# A minibinder against a bacterial GspE/PulE family protein

Our starting design is a 94-residue minibinder that lays its fourth strand alongside a strand of the target, a bacterial GspE/PulE family protein, and rests a helix next to it.

Target sequence: NSASGAVTRLRDMGVESFLLSSSLAGIIAQRLVRRLCPQCRQFTPVSPQQAQMFKYHQLAVTAIGTPVGCPHCHQSGYQGRMAIHEMMVVTPELRAAIHENVDEQALERLVRQQHNALIKNGLQKVISGDTSWDEVMRVASVTLESE

Starting binder: RLFFDVPGLDELEIERIPSDDPNIKTYILLFRFKGRRLKVMRQLEFDDDDDVEADTFFIIPPDGDEDEDDFITEEELEELHDQLQEVRDFLIRQ

Folding the sequences together gives this model.
Amino acid sequence: NSASGAVTRLRDMGVESFLLSSSLAGIIAQRLVRRLCPQCRQFTPVSPQQAQMFKYHQLAVTAIGTPVGCPHCHQSGYQGRMAIHEMMVVTPELRAAIHENVDEQALERLVRQQHNALIKNGLQKVISGDTSWDEVMRVASVTLESE
Amino acid sequence: RLFFDVPGLDELEIERIPSDDPNIKTYILLFRFKGRRLKVMRQLEFDDDDDVEADTFFIIPPDGDEDEDDFITEEELEELHDQLQEVRDFLIRQ
Repeated sequence: NSASGAVTRLRDMGVESFLLSSSLAGIIAQRLVRRLCPQCRQFTPVSPQQAQMFKYHQLAVTAIGTPVGCPHCHQSGYQGRMAIHEMMVVTPELRAAIHENVDEQALERLVRQQHNALIKNGLQKVISGDTSWDEVMRVASVTLESE
Repeated sequence: RLFFDVPGLDELEIERIPSDDPNIKTYILLFRFKGRRLKVMRQLEFDDDDDVEADTFFIIPPDGDEDEDDFITEEELEELHDQLQEVRDFLIRQ
């Protein structure tokens, strides 16, 4: 499932777990998405499926930015990149769970919660027109594909 | 080790940690932030076109006294995030 794959990804991030777990005070996770071209982007009404996702994340929306394509962006609809991110302060309970590696279910819940918060951060930028729905869903898909 | 001047991050030292995965670069950043020495382990993940795809920070509190309320507030974490973005551009150019 996606939670198990996310735990494996944390372990594969290239750092010995004892170093992370013994001292960790905070985590910032970032994914890079393409920025909508400001010259040609258009705001379009959300689809019912999109509206359902925004509702799940408690975000009010009627229209979102979408890519179009113009000479300024070489017909791609995008220009440049930007980050979507989530930040977490590590509690003593979490630090202990990571340090001992005893409660993998707690780690799975943490990773899933941080992933959901990262996606919400991305959806806020879709509402503002800084990036597109497709870019944020690509990040969501990649993280959960290990299922 | 490299030295790099970033406003708000004094005495910044950067050390790269070897990785078996060529798409992952891991760094230890040592610096002083609001008078406190902090260590940040930073992982950059690159896609097949050598563009950054993911950028993760792990904030490690100062050695010695540990006080969970003295480590990092959400506001401080946001400040660190902003300041450390300038470091990413430098690391990518290396």

Binder E53, D55, F57 and I59 pair backbones with the target stretch from A25 to L32, while binder L77, E78 and H81 cover target M87. All structures and binding effects here are model predictions, not laboratory measurements. Each trial mutates the best design so far, the parent.

## E53->N and F57->Y

We begin on the pairing strand, where binder E53 forms a salt bridge with target R31 and F57 lies against target I28. Together, the mutations are predicted to be neutral. N53 loses the bridge, but both backbone pairings survive, suggesting that this charge is dispensable.

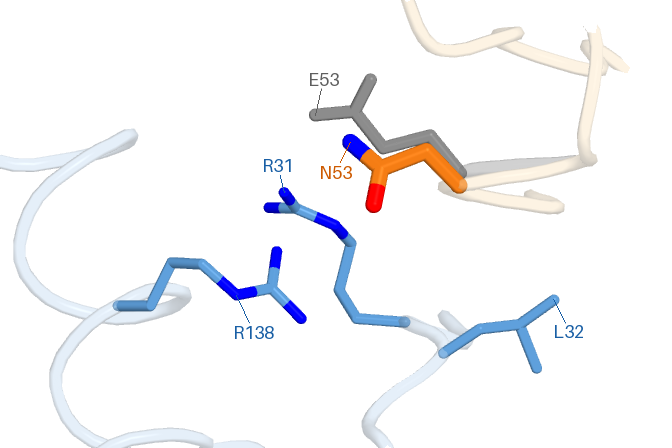
E53->N beside target R31, L32 and R138, with the old side chain gray, the new one orange and target residues blue. The close-ups each come from a single predicted structure, whose polar contacts are dashed; the text goes by what most predictions agree on, which may be fewer bonds.

## T56->W and F71->A

Binder T56 grazes target I27, I28 and A29, and F71, in a loop, leans on target R95. The modelled interaction hardly changes. W56 reaches target S2, A3, A6 and A29, while A71 lets go, so gain and loss may cancel.

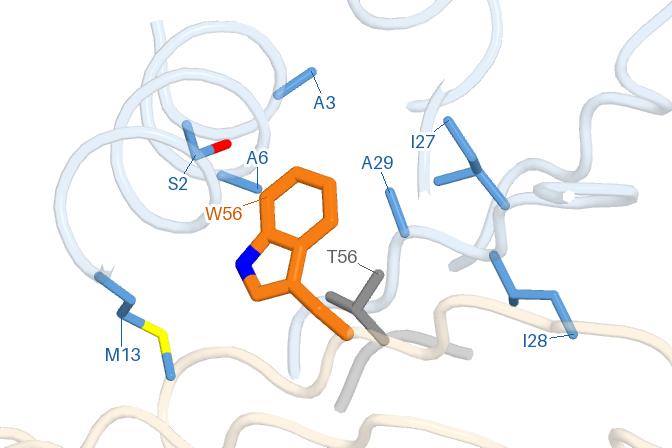
T56->W with target S2, A3, A6 and A29.

## F71->V and E78->K

Now binder F71, on target R95, changes along with helix residue E78, on target M87. By the model, binding is about as likely as before. V71 touches target P92 instead. K78 still meets M87, perhaps because lysine, like glutamate, has a hydrocarbon stem.

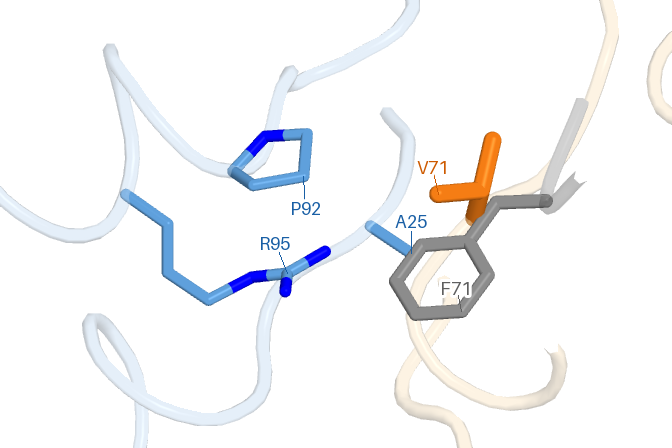
F71->V near target A25, P92 and R95.

## Q43->E and I59->M

Binder Q43, on the third strand, touches target M13, and I59 sits over target G26. This pair is predicted to impair binding. Yet E43 gains a salt bridge to target R9 and M59 extends to target I28, so the contacts leave the decline unexplained.

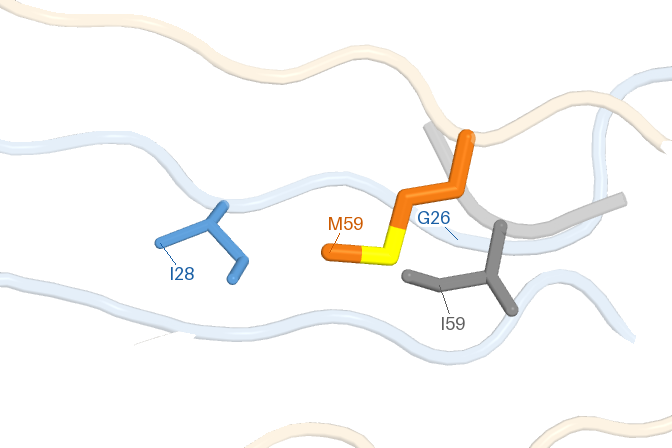
I59->M with target G26 and I28.

## D51->W and L77->Y

Binder loop residue D51 pairs its charge with target R81, while L77 nestles against target I28 and M87. The variant is inferior by the score. W51 finds no lasting partner, Y77 trades M87 for target H85, and the binder shifts. Either bulky ring could be responsible.

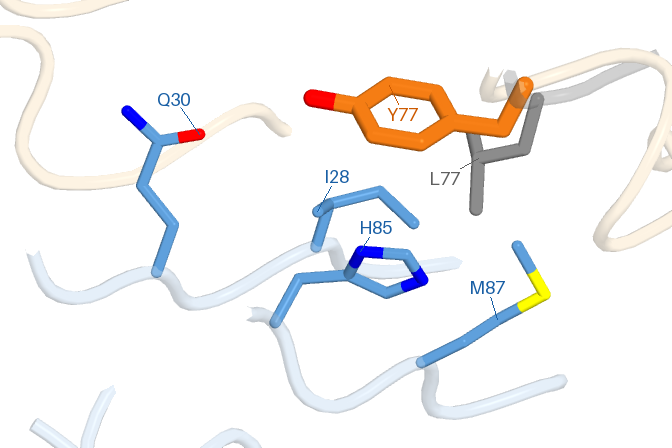
L77->Y with target I28, Q30, H85 and M87, the old binder overlaid on the new pose.

## I59->F and E66->Q

Binder I59 covers target G26, and loop residue E66 only brushes target S23 and R95. Predicted binding stays level. F59 adds contact with target I28, and Q66 has no steady partner. Glycine lacks a side chain, which may leave room for the ring.

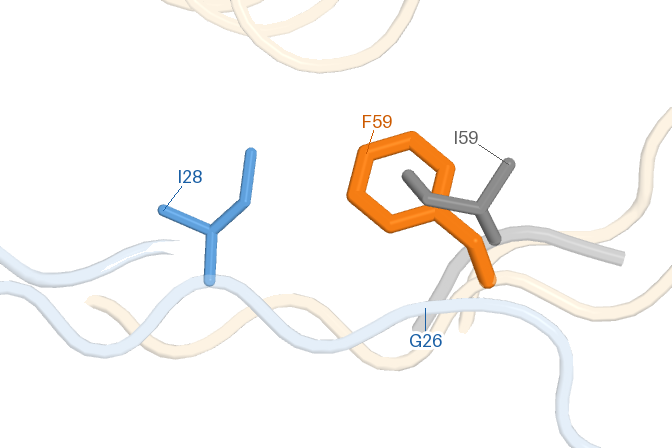
I59->F over target G26 and I28.

## D55->N and L77->S

Binder D55 hydrogen-bonds to target Q30, and L77 contacts target I28 and M87. The modelled interaction gets much weaker. N55 keeps its bonds, but S77 loses I28, and binder H81 comes off M87. A small polar serine on this hydrophobic patch is the likelier cause, though it is not tested alone.

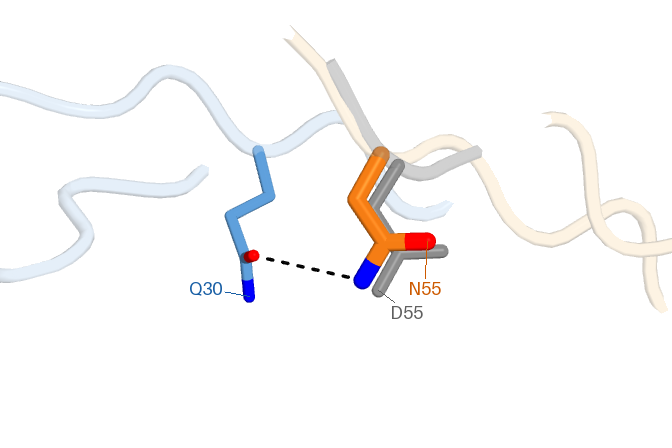
D55->N beside target Q30.

## Q43->R and I59->V

We return to binder Q43, on target M13, and I59, on target G26. The predicted effect is neutral. R43 approaches the like-charged target R9 with no evident net penalty, and the shorter V59 preserves both pairing and packing.

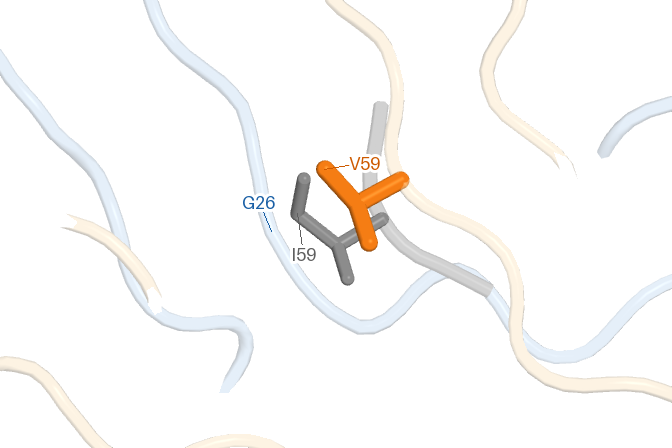
I59->V over target G26.

## V52->Y and F57->M

Binder V52, just before the pairing strand, touches target L32 and bonds through its backbone to target R81, while F57 rests on target I28. These mutations are predicted to improve binding, and both enter the parent. Y52 keeps valine's contacts and adds a hydrogen bond to target Q30, which binder H81 relinquishes. M57 stays on I28. The new bond or methionine's flexibility could explain the gain.

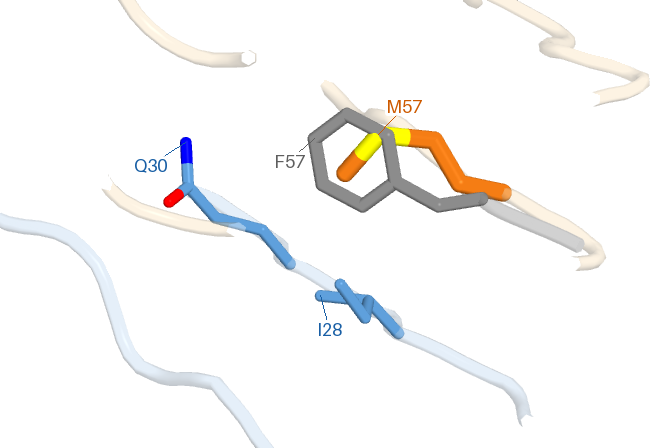
F57->M with target I28 and Q30.

## D55->F and I72->E

Binder D55 pairs backbones with target Q30, and loop residue I72 touches target A25. By the model, this variant is far less likely to bind. F55 packs against target A6, R9 and A29 but loses the pairing, and E72 detaches. The binder shifts, and its Y52 loses hydrogen bonds to target Q30 and R81. Disrupted strand pairing is a plausible cause.

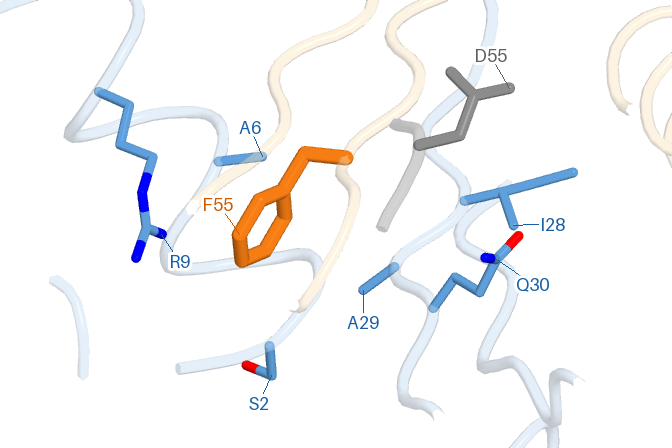
D55->F among target A6, R9, A29 and Q30.

## E45->D and I59->Y

Binder E45, on the third strand, forms salt bridges with target R9 and R31, and I59 remains over target G26. The combination is predicted to be deleterious. Y59 adds target I28, much as phenylalanine did, whereas D45 loses the bridges. Aspartate may simply be too short.

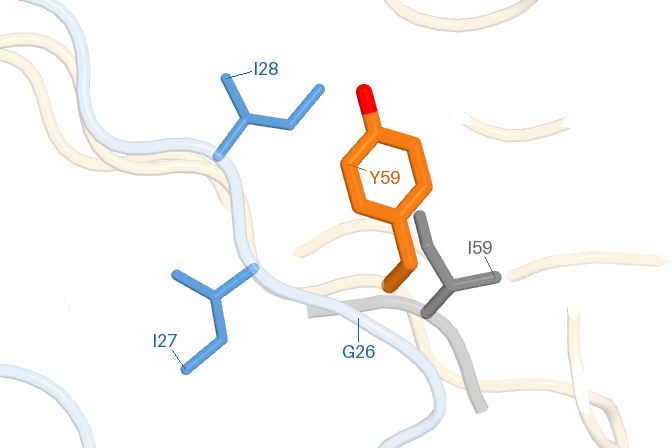
I59->Y with target G26, I27 and I28.

## L2->I and I59->V

Binder L2 has no steady target contact, while I59 packs against target G26. The result is superior by the score, and both mutations are carried forward. I2 stays clear of the target, V59 keeps the same contacts, and binder S19 gains a hydrogen bond to target D12. Valine was earlier part of a neutral pair, so the source of the gain is unclear.

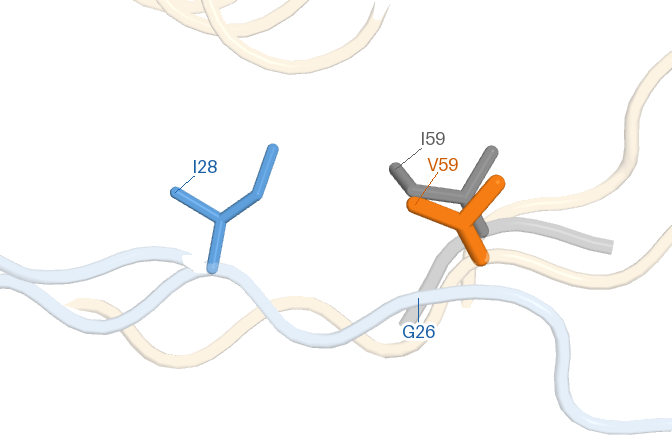
I59->V with target G26 and I28.

## Q43->R and I60->N

In this parent, binder Q43 skims target R9, D12 and V15, while I60, on the pairing strand, packs against target F18, S22 and L24. Predicted binding is severely impaired. R43 again nears target R9, N60 exchanges its packing for hydrogen bonds to the backbone of target S23, and the pose moves. Since R43 appeared in a neutral pair, suspicion falls on losing the hydrophobic isoleucine.

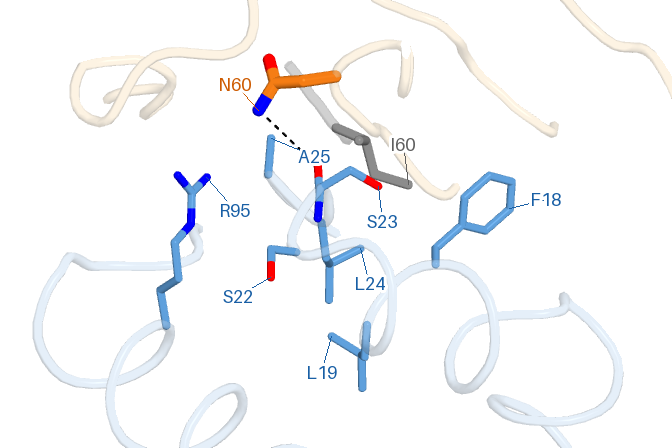
I60->N near target F18, S22, S23 and L24.

## D69->E and E74->L

Binder loop residue D69 lightly touches target P92 and R95, and helix residue E74 grazes target V89. The modelled interaction weakens. L74 packs against target M87 and V89, while E69 has no stable partner. Binder L77 loses target M88 and E45 loses its bridge to target R31, which may outweigh the added packing.

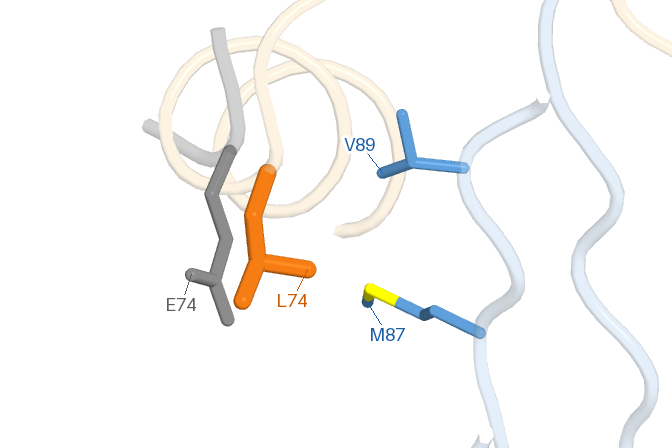
E74->L against target M87 and V89.

## A54->Y and M57->F

On the pairing strand, binder A54 touches target R31 and M57 touches target I28. This variant is far inferior by the score. Y54 contacts target R31 and V142, F57 keeps I28, and binder E45 loses its bridge to R31. Tyrosine may crowd that arginine, although restoring phenylalanine could also cost something.

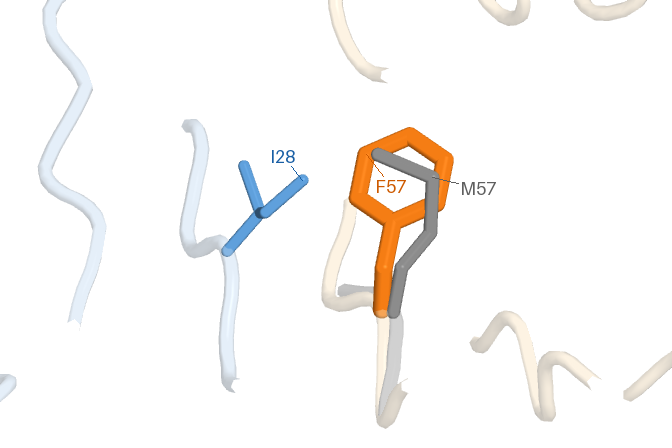
M57->F against target I28.

## Q43->D and F58->K

Binder Q43 makes only glancing contacts, whereas F58, on the pairing strand, lies against target L19, L24 and I27. The pair is predicted to be strongly deleterious. D43 has no steady contact, and K58 touches target F18 and L24, abandoning L19 and I27. A charge probably suits this greasy surface poorly.

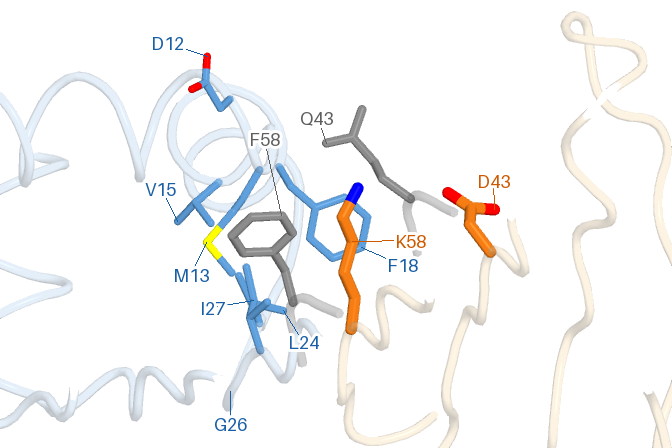
F58->K and Q43->D with target D12, M13, V15, F18, L24 and I27.

## D69->P and T73->I

Both binder residues lie in the loop before the helix, D69 brushing target P92 and R95, and T73 brushing target V89. Binding becomes less likely, by the model. P69 loses touch and I73 adds little. Binder D70 gains a salt bridge to target R95, but E45 loses its bridge to target R31. Proline may constrain the loop unfavorably.

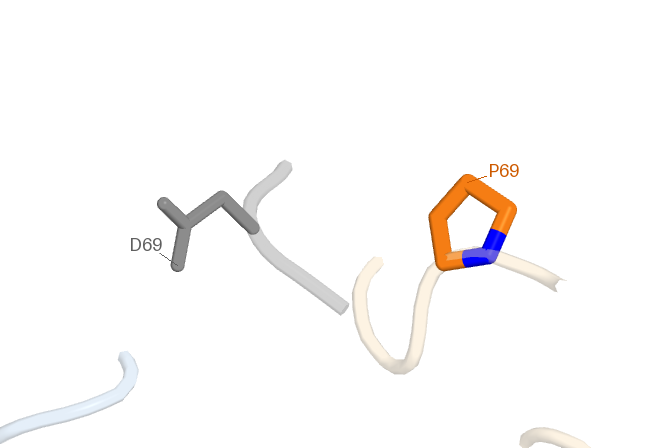
D69->P, with the old binder overlaid on the new pose and no target residue near enough to draw.

## Y52->N and E68->K

Binder Y52 hydrogen-bonds to target Q30 and packs against target L32, while the backbone of loop residue E68 bonds to target R95. The mutations are predicted to impair binding. N52 retains only the backbone bond to target R81, and K68 disengages. Losing the ring, or placing a positive charge near R95, could each contribute.

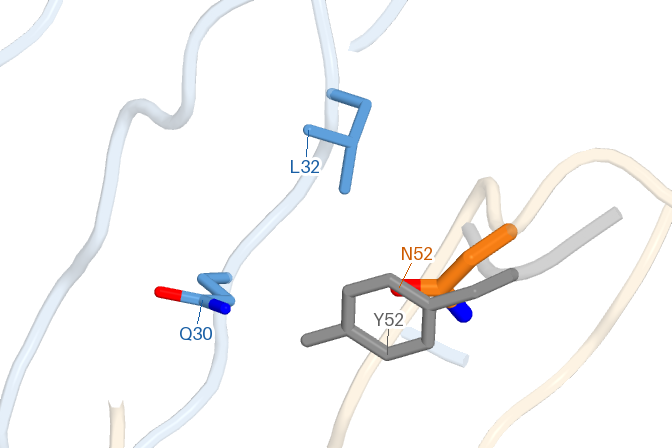
Y52->N beside target Q30 and L32.

## What this target wants

The best design overall carries L2->I, V52->Y, F57->M and I59->V. It is superior to the start by the score, and its interface is predicted with confidence.

Final binder: RIFFDVPGLDELEIERIPSDDPNIKTYILLFRFKGRRLKVMRQLEFDDDDDYEADTMFVIPPDGDEDEDDFITEEELEELHDQLQEVRDFLIRQ

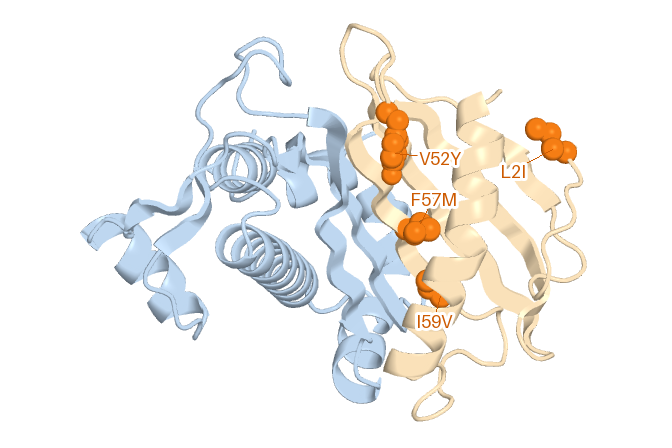
The final complex, with the target pale blue, the binder pale orange and the mutated side chains as orange spheres.

Because mutations came in pairs, our lessons about single positions are inferences. The predictions favor unbroken backbone pairing from binder positions 53, 55, 57 and 59 to the target's A25 to L32 stretch. Around it they favor hydrophobic side chains: binder F58 on target L19, L24 and I27, binder I60 on target F18 and L24, and binder L77 on target I28 and M87. Methionine at binder position 57 and compact valine at 59 fit well.

At the edges, they favor binder Y52, reaching target Q30 and L32, and binder E45, long enough to meet target R9 and R31. Binder position 71 appears tolerant. They disfavor polar or charged replacements at binder positions 58, 60 and 77, and large rings at 54 and 55. Extra contacts alone often bring no predicted gain, so preserving the pairing and its hydrophobic flanks comes first.